Editing a minibinder against an ApeI dehydratase-like protein

The surface this binder covers is built around a partly hydrophobic helix, with strands along one side and loops on the other. It belongs to an ApeI dehydratase-like domain-containing protein from Spirochaetales.

Target sequence: MPENLHDIVNETVLEKADNKVSLKFVIPSSSDFFDGHFPEFKLLPAVAQFEIITRFSRKYFGTQRYVPSIKRIKFSAPIRPDSVIRLDLTHNVEKGTVSFTMADFDISEKVYSSGSFCVIDE

Starting binder, a helical chain of 67 residues: GDEEIIDFIEELLKSEYSEKYIKEVKKILKKDKELRKKLKDALKKNVDEFIRLLREVLKEVEEILSQ

In silico complex, binder last:
């Protein structure tokens, strides 16, 4: 059995600018992001969503340090394994925030989550 | 203490977890000043360590609630 270390597959950059990135990816059902949530019905936990958002924000914006302040986070629909996800990230350097929208790639009106996190400058 | 970290964690969890679950999470955090400090320091230095620590707290609550 291969090790399942929070795998994300088929990462594709849809759009990229200095402080913005749009990504397409899949979280396979074998990913340990789903471990313990839930044996009969796997859903992507909010903490896993936070981990994914911060990983991509680090990769594309270099952000890795956060303060305990959240601006208008909303988890509006569950994410099932193998969903094709669109993630839009915006780094507002002046305000010190990373804003995100995580939605279904094919059905853009199906928003899974959105919000902003407060980051510490380099 | 650092109650900001309790509020931050509650915001992360509130849409997915029951009031009973969140109450148990807050109970653990309110009683343990060193854990709150570790979580806050981790968030400010390395968000991956914050996430690891938070998952340990969530696992503890799941064990408590499954008894």
């Amino acid at each position: 059995m291969p090790e399942n270390l929070h795998d994300i597959v088929n990462e594709t950059v849809l759009e990229k600018a200095d402080n913005k990135v749009s990504l397409k990816f899949v979280i396979p059902s074998s990913s340990d992001f789903f471990d313990g949530h839930f044996p009969e019905f796997k859903l992507l936990p909010a903490v896993a969503q936070f981990e994914i958002i911060t990983r991509f924000s680090r990769k594309y914006f270099g952000t890795q340090r956060y303060v305990p302040s959240i601006k208008r986070i909303k988890f509006s629909a569950p994410i099932r394994p193998d969903s094709v996800i669109r993630l839009d990230l915006t780094h507002n350097v002046e305000k010190g925030t990373v804003s995100f929208t995580m939605a279904d790639f094919d059905i853009s009106e199906k928003v899974y989550s959105s919000g902003s996190f407060c980051v510490i400058d380099e | 203490g650092d109650e900001e970290i309790i509020d931050f964690i509650e915001e992360l969890l509130k849409s997915e977890y029951s009031e009973k679950y969140i109450k148990e999470v807050k109970k653990i955090l309110k009683k343990d000043k060193e854990l709150r400090k570790k979580l806050k320091d981790a968030l400010k230095k390395n968000v991956d360590e914050f996430i690891r620590l938070l998952r340990e707290v969530l696992k503890e609550v799941e064990e408590i609630l499954s008894q």

Every structure and outcome here is a model's prediction, and none comes from an experiment. Each round edits the template, meaning the best design so far, and edits carry forward only when they improve on it.

What happens if we change the binder's L to M at position 13, E to F at position 16 and V to Y at position 47? The variant is predicted to bind far worse, and it cannot be placed reliably on the target. In the template, binder V47 nestles against target F50, T54 and Y66, while binder E16 hydrogen-bonds to the backbone of target A46. Tyrosine may crowd the first site, and phenylalanine has no polar group to offer the second.

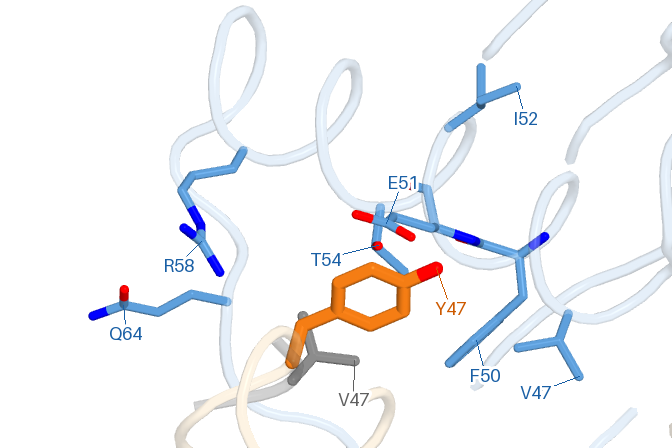
V to Y at position 47, overlaid on the template's pose near target F50, T54 and Q64, with the old side chain gray, the new one orange and target residues blue. These views use one predicted model apiece and draw its polar contacts as dashes; the discussion ignores those that don't recur across predictions.

What about E to D at position 16, I to V at position 51 and R to Y at position 55? The predicted effect is positive, and this becomes the template. Binder D16 keeps the bond to target A46, and binder V51 still meets target F50 and E51. Binder Y55 exchanges a salt bridge with target E51 for a hydrogen bond and adds contact with target H6 and V47. That extra packing may help, though no edit is isolated.

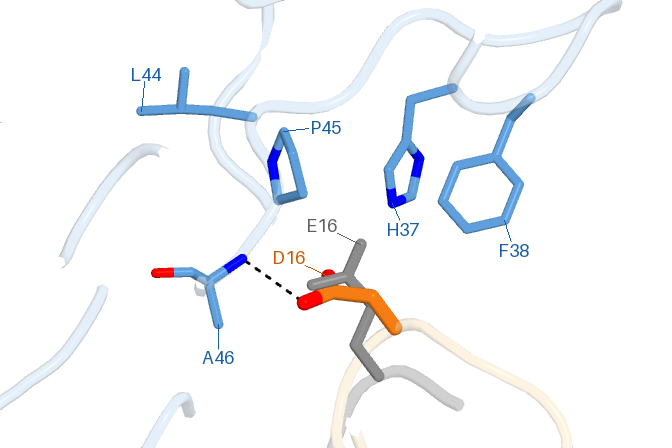
E to D at position 16, beside target P45 and A46.

How do K to R at position 45, D to P at position 48 and E to K at position 62 fare? They are predicted to diminish binding. Binder positions 45 and 62 only graze the target before and after, but proline gives up the salt bridge to target R58 and rests against target E51. Nearby, the binder's backbone loses hydrogen bonds to target R65 and Y66, which may add to the cost.

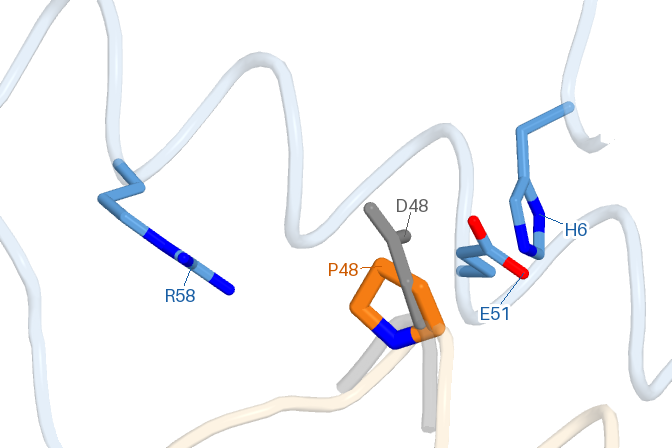
D to P at position 48, with the template overlaid on the new pose, near target E51 and R58.

What follows from S to R at position 15, V to I at position 51 and Y to I at position 55? The predicted effect is strongly negative. Binder R15 gains a hydrogen bond to the backbone of target F75. However, binder I51 loses target F50, and binder I55, unable to hydrogen-bond with target E51, lies against target F38 and P39. The backbone bond to target Q64 also goes, suggesting that the binder's fourth helix sits less well.

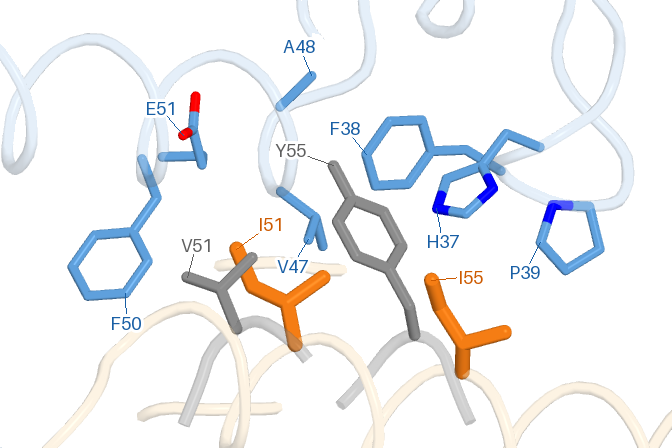
Y to I at position 55 and V to I at position 51, with target F38, P39, F50 and E51.

Where do I to T at position 5, Y to F at position 17 and V to I at position 47 take us? To far worse predicted binding, with no dependable pose. Binder I5 and Y17 only brush the target in the template, whereas binder V47 is closely surrounded. One extra carbon there may be too much, although the other edits could disturb the binder's own fold.

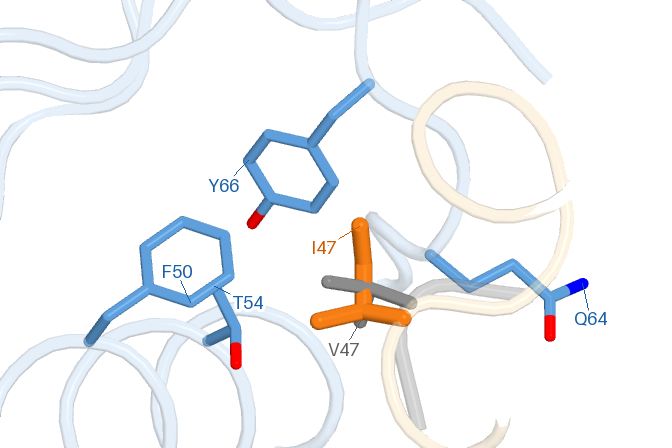
V to I at position 47, overlaid on the template's pose, among target F50, T54, Q64 and Y66.

What would you expect from E to I at position 11, K to E at position 23 and Y to R at position 55? Together they are predicted to be harmless but no help, so the template stays. Binder position 11 still touches target I70, and position 23 has no steady partner. Arginine restores the salt bridge with target E51, perhaps offsetting the loss of tyrosine's packing.

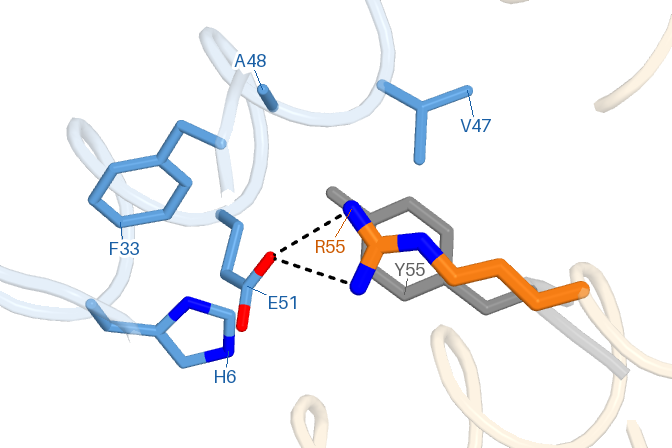
Y to R at position 55, near target H6, V47 and E51.

And E to L at position 4, K to E at position 31 and K to N at position 44? This set is predicted to boost binding and becomes the template. Binder N44 keeps the contacts with target R65 and I120 and adds a hydrogen bond to the backbone of target Y66. A short amide suits an exposed strand backbone, making this a plausible source of the gain. Binder position 4 still meets target P68, and position 31 stays outside the interface.

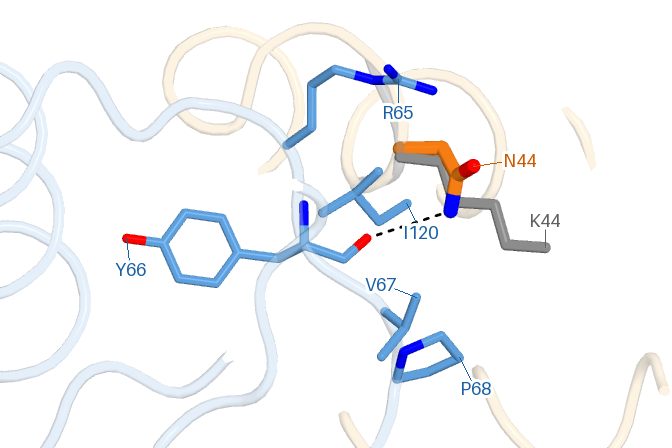
K to N at position 44, beside target R65, Y66 and I120.

What comes of D to T at position 48, F to Q at position 50 and Y to F at position 55? The design is predicted to bind much worse. Binder T48 bonds to target E51 in place of R58, binder Q50 loses the aromatic contact with target F50, and binder F55 lacks the hydroxyl for target E51. The pose shifts, and binder L43 lets go of target Y66.

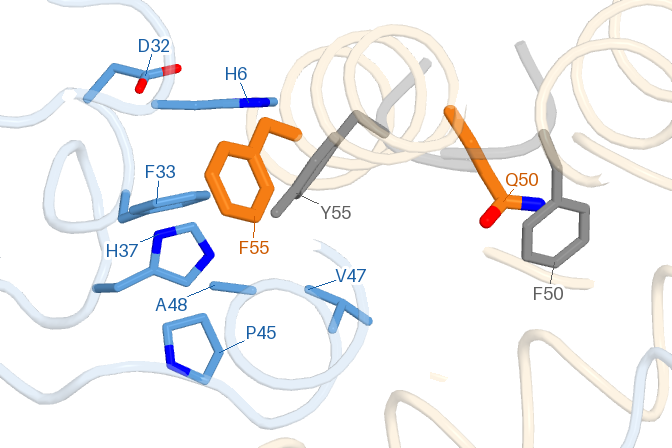
Y to F at position 55 and F to Q at position 50, with target F33, H37, P45 and V47.

How about D to Y at position 16, D to Y at position 48 and Y to M at position 55? These are predicted to be very harmful. The binder takes a different pose, with its Y16 against target K42, L43 and A46, its Y48 against target L44, and its M55 against target E40 and L43. The lost polar links to target A46, R58 and E51 probably help to orient the template.

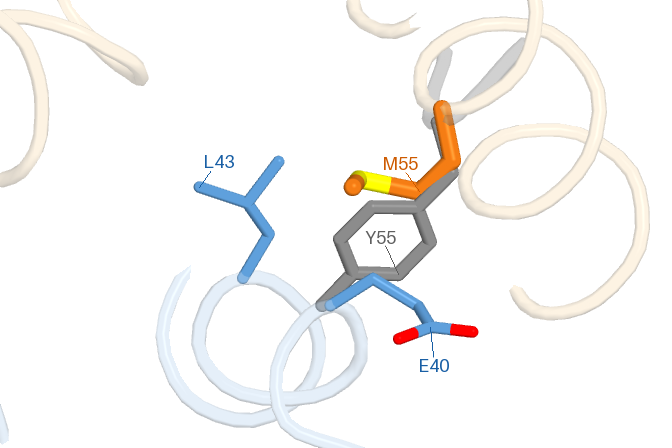
Y to M at position 55, with the template overlaid on the new pose, near target E40 and L43.

What if we try L to E at position 4, Y to R at position 55 and V to L at position 57? Predicted binding is about the same, and the template stands. Binder E4 touches target P68 as leucine does, and binder L57 makes no lasting contact. Arginine again trades ring packing for a salt bridge with target E51.

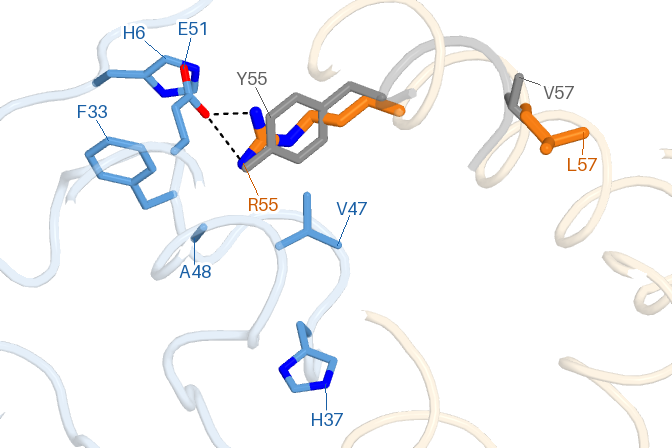
Y to R at position 55 and V to L at position 57, with target H6, V47 and E51.

What do L to E at position 4, E to V at position 11 and V to L at position 57 give? They are predicted to be helpful, and all three enter the template. Binder V11 offers target I70 a hydrophobic partner in place of a charged one, and binder N44 gains a backbone bond with target Y66. Yet that bond also appears in the previous round, and isoleucine at position 11 belongs to an earlier neutral set, so the contacts do not fully explain the gain.

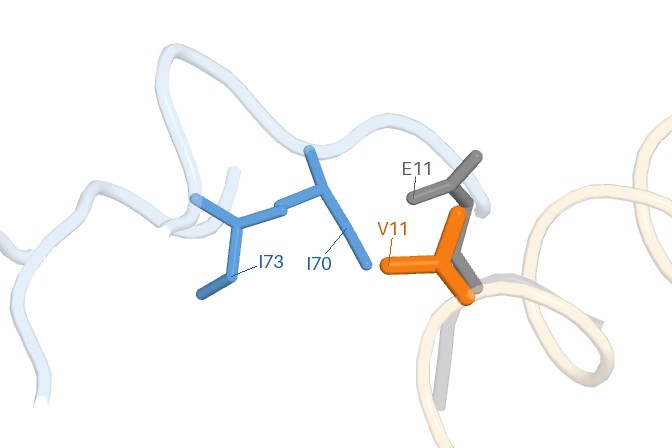
E to V at position 11, near target I70 and I73.

How does the binder respond to F to Y at position 8, D to G at position 16 and Y to N at position 55? Predicted binding falls sharply, and its placement becomes uncertain. Binder F8 ordinarily lies among target F50, P68, S69 and I70, where a hydroxyl may be costly to bury. Glycine could also loosen the binder's loop, and asparagine lacks tyrosine's reach.

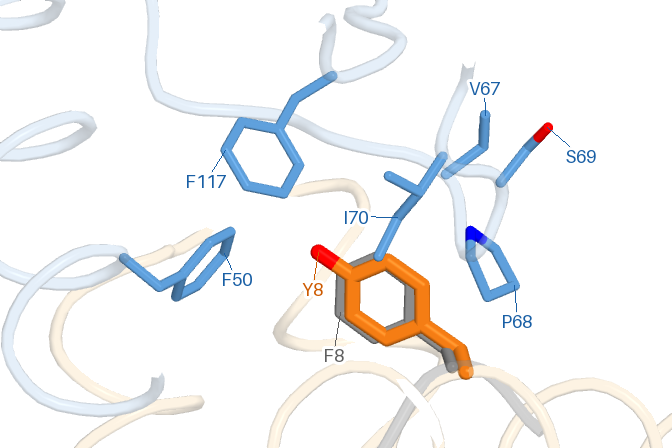
F to Y at position 8, overlaid on the template's pose, among target F50, P68, S69 and I70.

What is the effect of F to Q at position 8, Y to Q at position 17 and V to N at position 47? The prediction is strongly negative, with no trustworthy pose. Polar amides replace two hydrophobic groups that cover target F50, as well as the ring against target H37, which plausibly weakens the core of the interface.

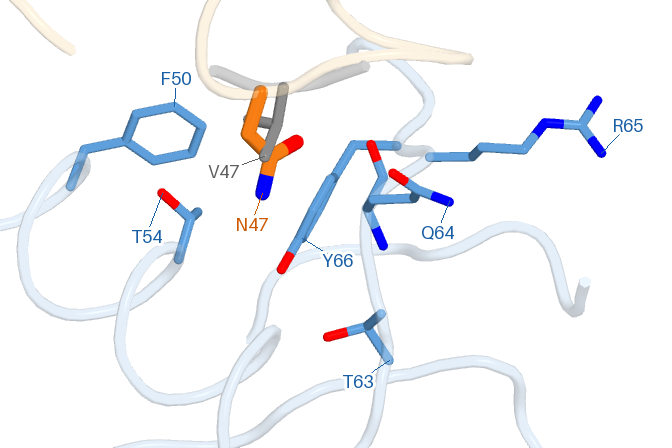
V to N at position 47, overlaid on the template's pose, near target F50, T54, Q64 and Y66.

Where do we land with N to D at position 44, K to I at position 45 and V to F at position 51? This variant is predicted to bind far worse. Binder D44 gains a salt bridge with target R65 but loses its bonds to target Y66 and its contact with target I120. Unlike asparagine, a charged aspartate side chain cannot donate a hydrogen bond, which may matter here. Binder I45 remains peripheral, while the bulkier F51 reaches target V47 and may strain the fit.

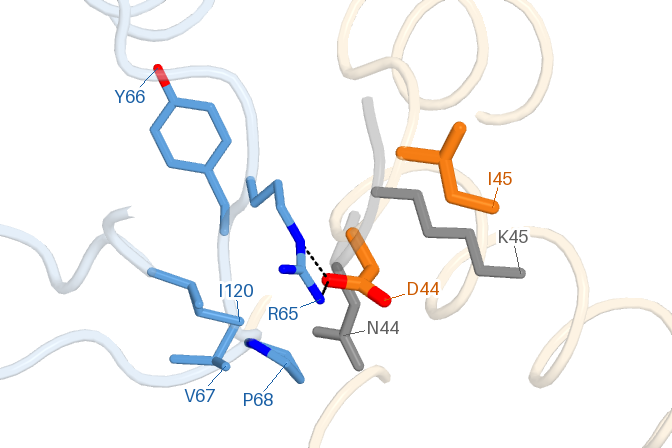
N to D at position 44 and K to I at position 45, beside target R65, Y66 and I120.

What do you make of F to Y at position 8, Y to L at position 17 and N to W at position 44? They are predicted to diminish binding greatly, leaving no reliable complex to inspect. The hydroxyl again enters a largely nonpolar site, the ring beside target H37 disappears, and tryptophan probably cannot copy asparagine's close fit to target Y66.

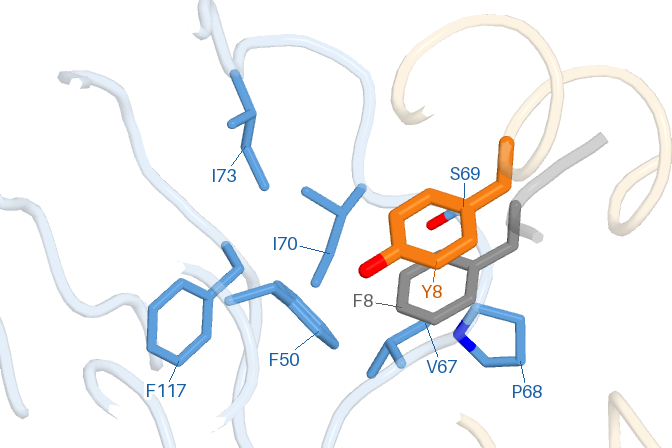
F to Y at position 8, with target F50, P68, I70 and F117.

What happens with I to W at position 5, Y to E at position 17 and D to N at position 48? The combination is predicted to be very harmful, and the pose is unresolved. Neutral asparagine cannot keep the salt bridge to target R58, glutamate replaces the ring at target H37, and tryptophan adds bulk near target P68. Any of these could contribute.

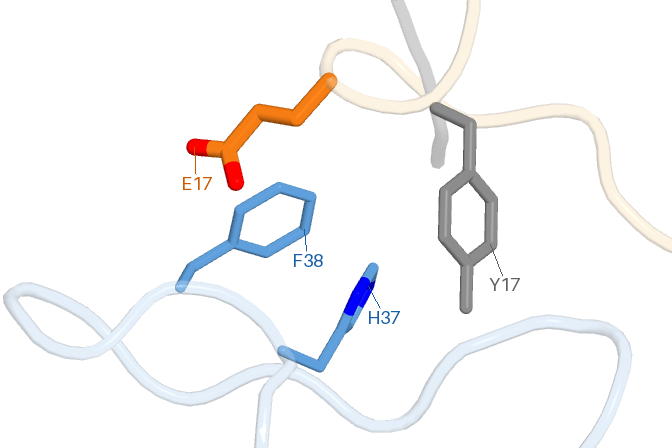
Y to E at position 17, overlaid on the template's pose, near target H37 and F38.

And what of F to I at position 50, V to S at position 51 and L to F at position 58? Predicted binding is much worse, with no convincing placement. In the template, binder F50 and V51 cover target F50, and binder L58 touches target V47. Reshaping all three, and making one polar, likely spoils the fit between the two helices.

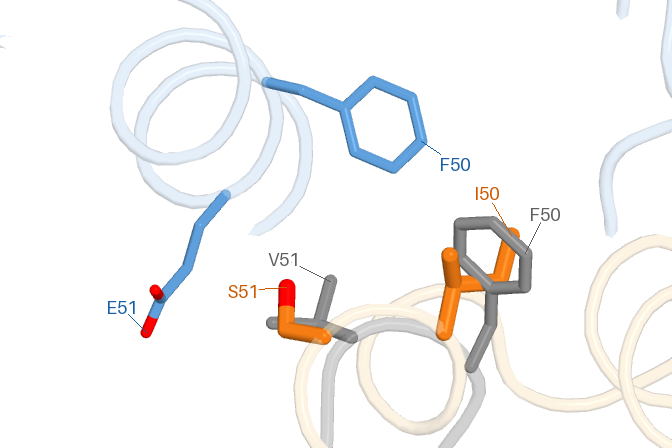
V to S at position 51 and F to I at position 50, overlaid on the template's pose, beside target F50 and E51.

The best design comes from round eleven and is predicted to bind far better than the start, with a confidently modelled interface. It carries V11, D16, E31, N44, V51, Y55 and L57, with position 4 back at its original glutamate.

Final sequence: GDEEIIDFIEVLLKSDYSEKYIKEVKKILKEDKELRKKLKDALNKNVDEFVRLLYELLKEVEEILSQ

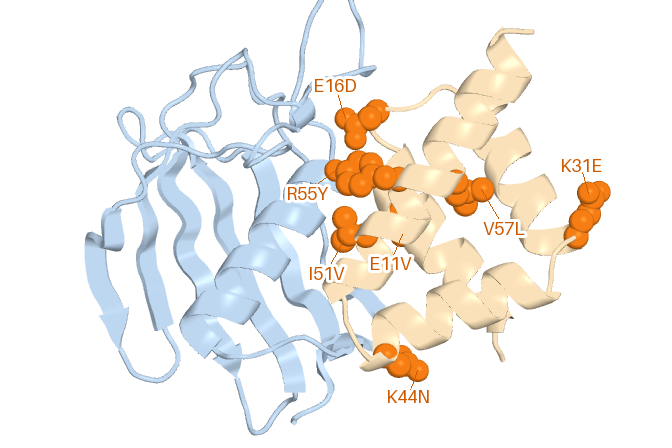
The final complex, with the target pale blue, the binder pale orange and side chains that differ from the start as orange spheres.

So what does this target want? The predictions favor hydrophobic cover over target F50, supplied by binder F8, L12, F50 and compact valines at positions 47 and 51, with binder L54 and L58 against target V47. Around that core, they favor binder L43 and N44 hydrogen-bonding to the backbone of target Y66, and acidic binder residues at positions 16 and 48 for target A46 and R58. Binder position 55 does best with a long partner for target E51, either tyrosine or arginine, while position 4 accepts glutamate or leucine.

The predictions disfavor sets that add polarity at binder positions 8, 47, 50 or 51, enlarge position 47, replace Y17 or remove the polar anchors. Because every round combines edits, these are inferred preferences and not verdicts on single residues.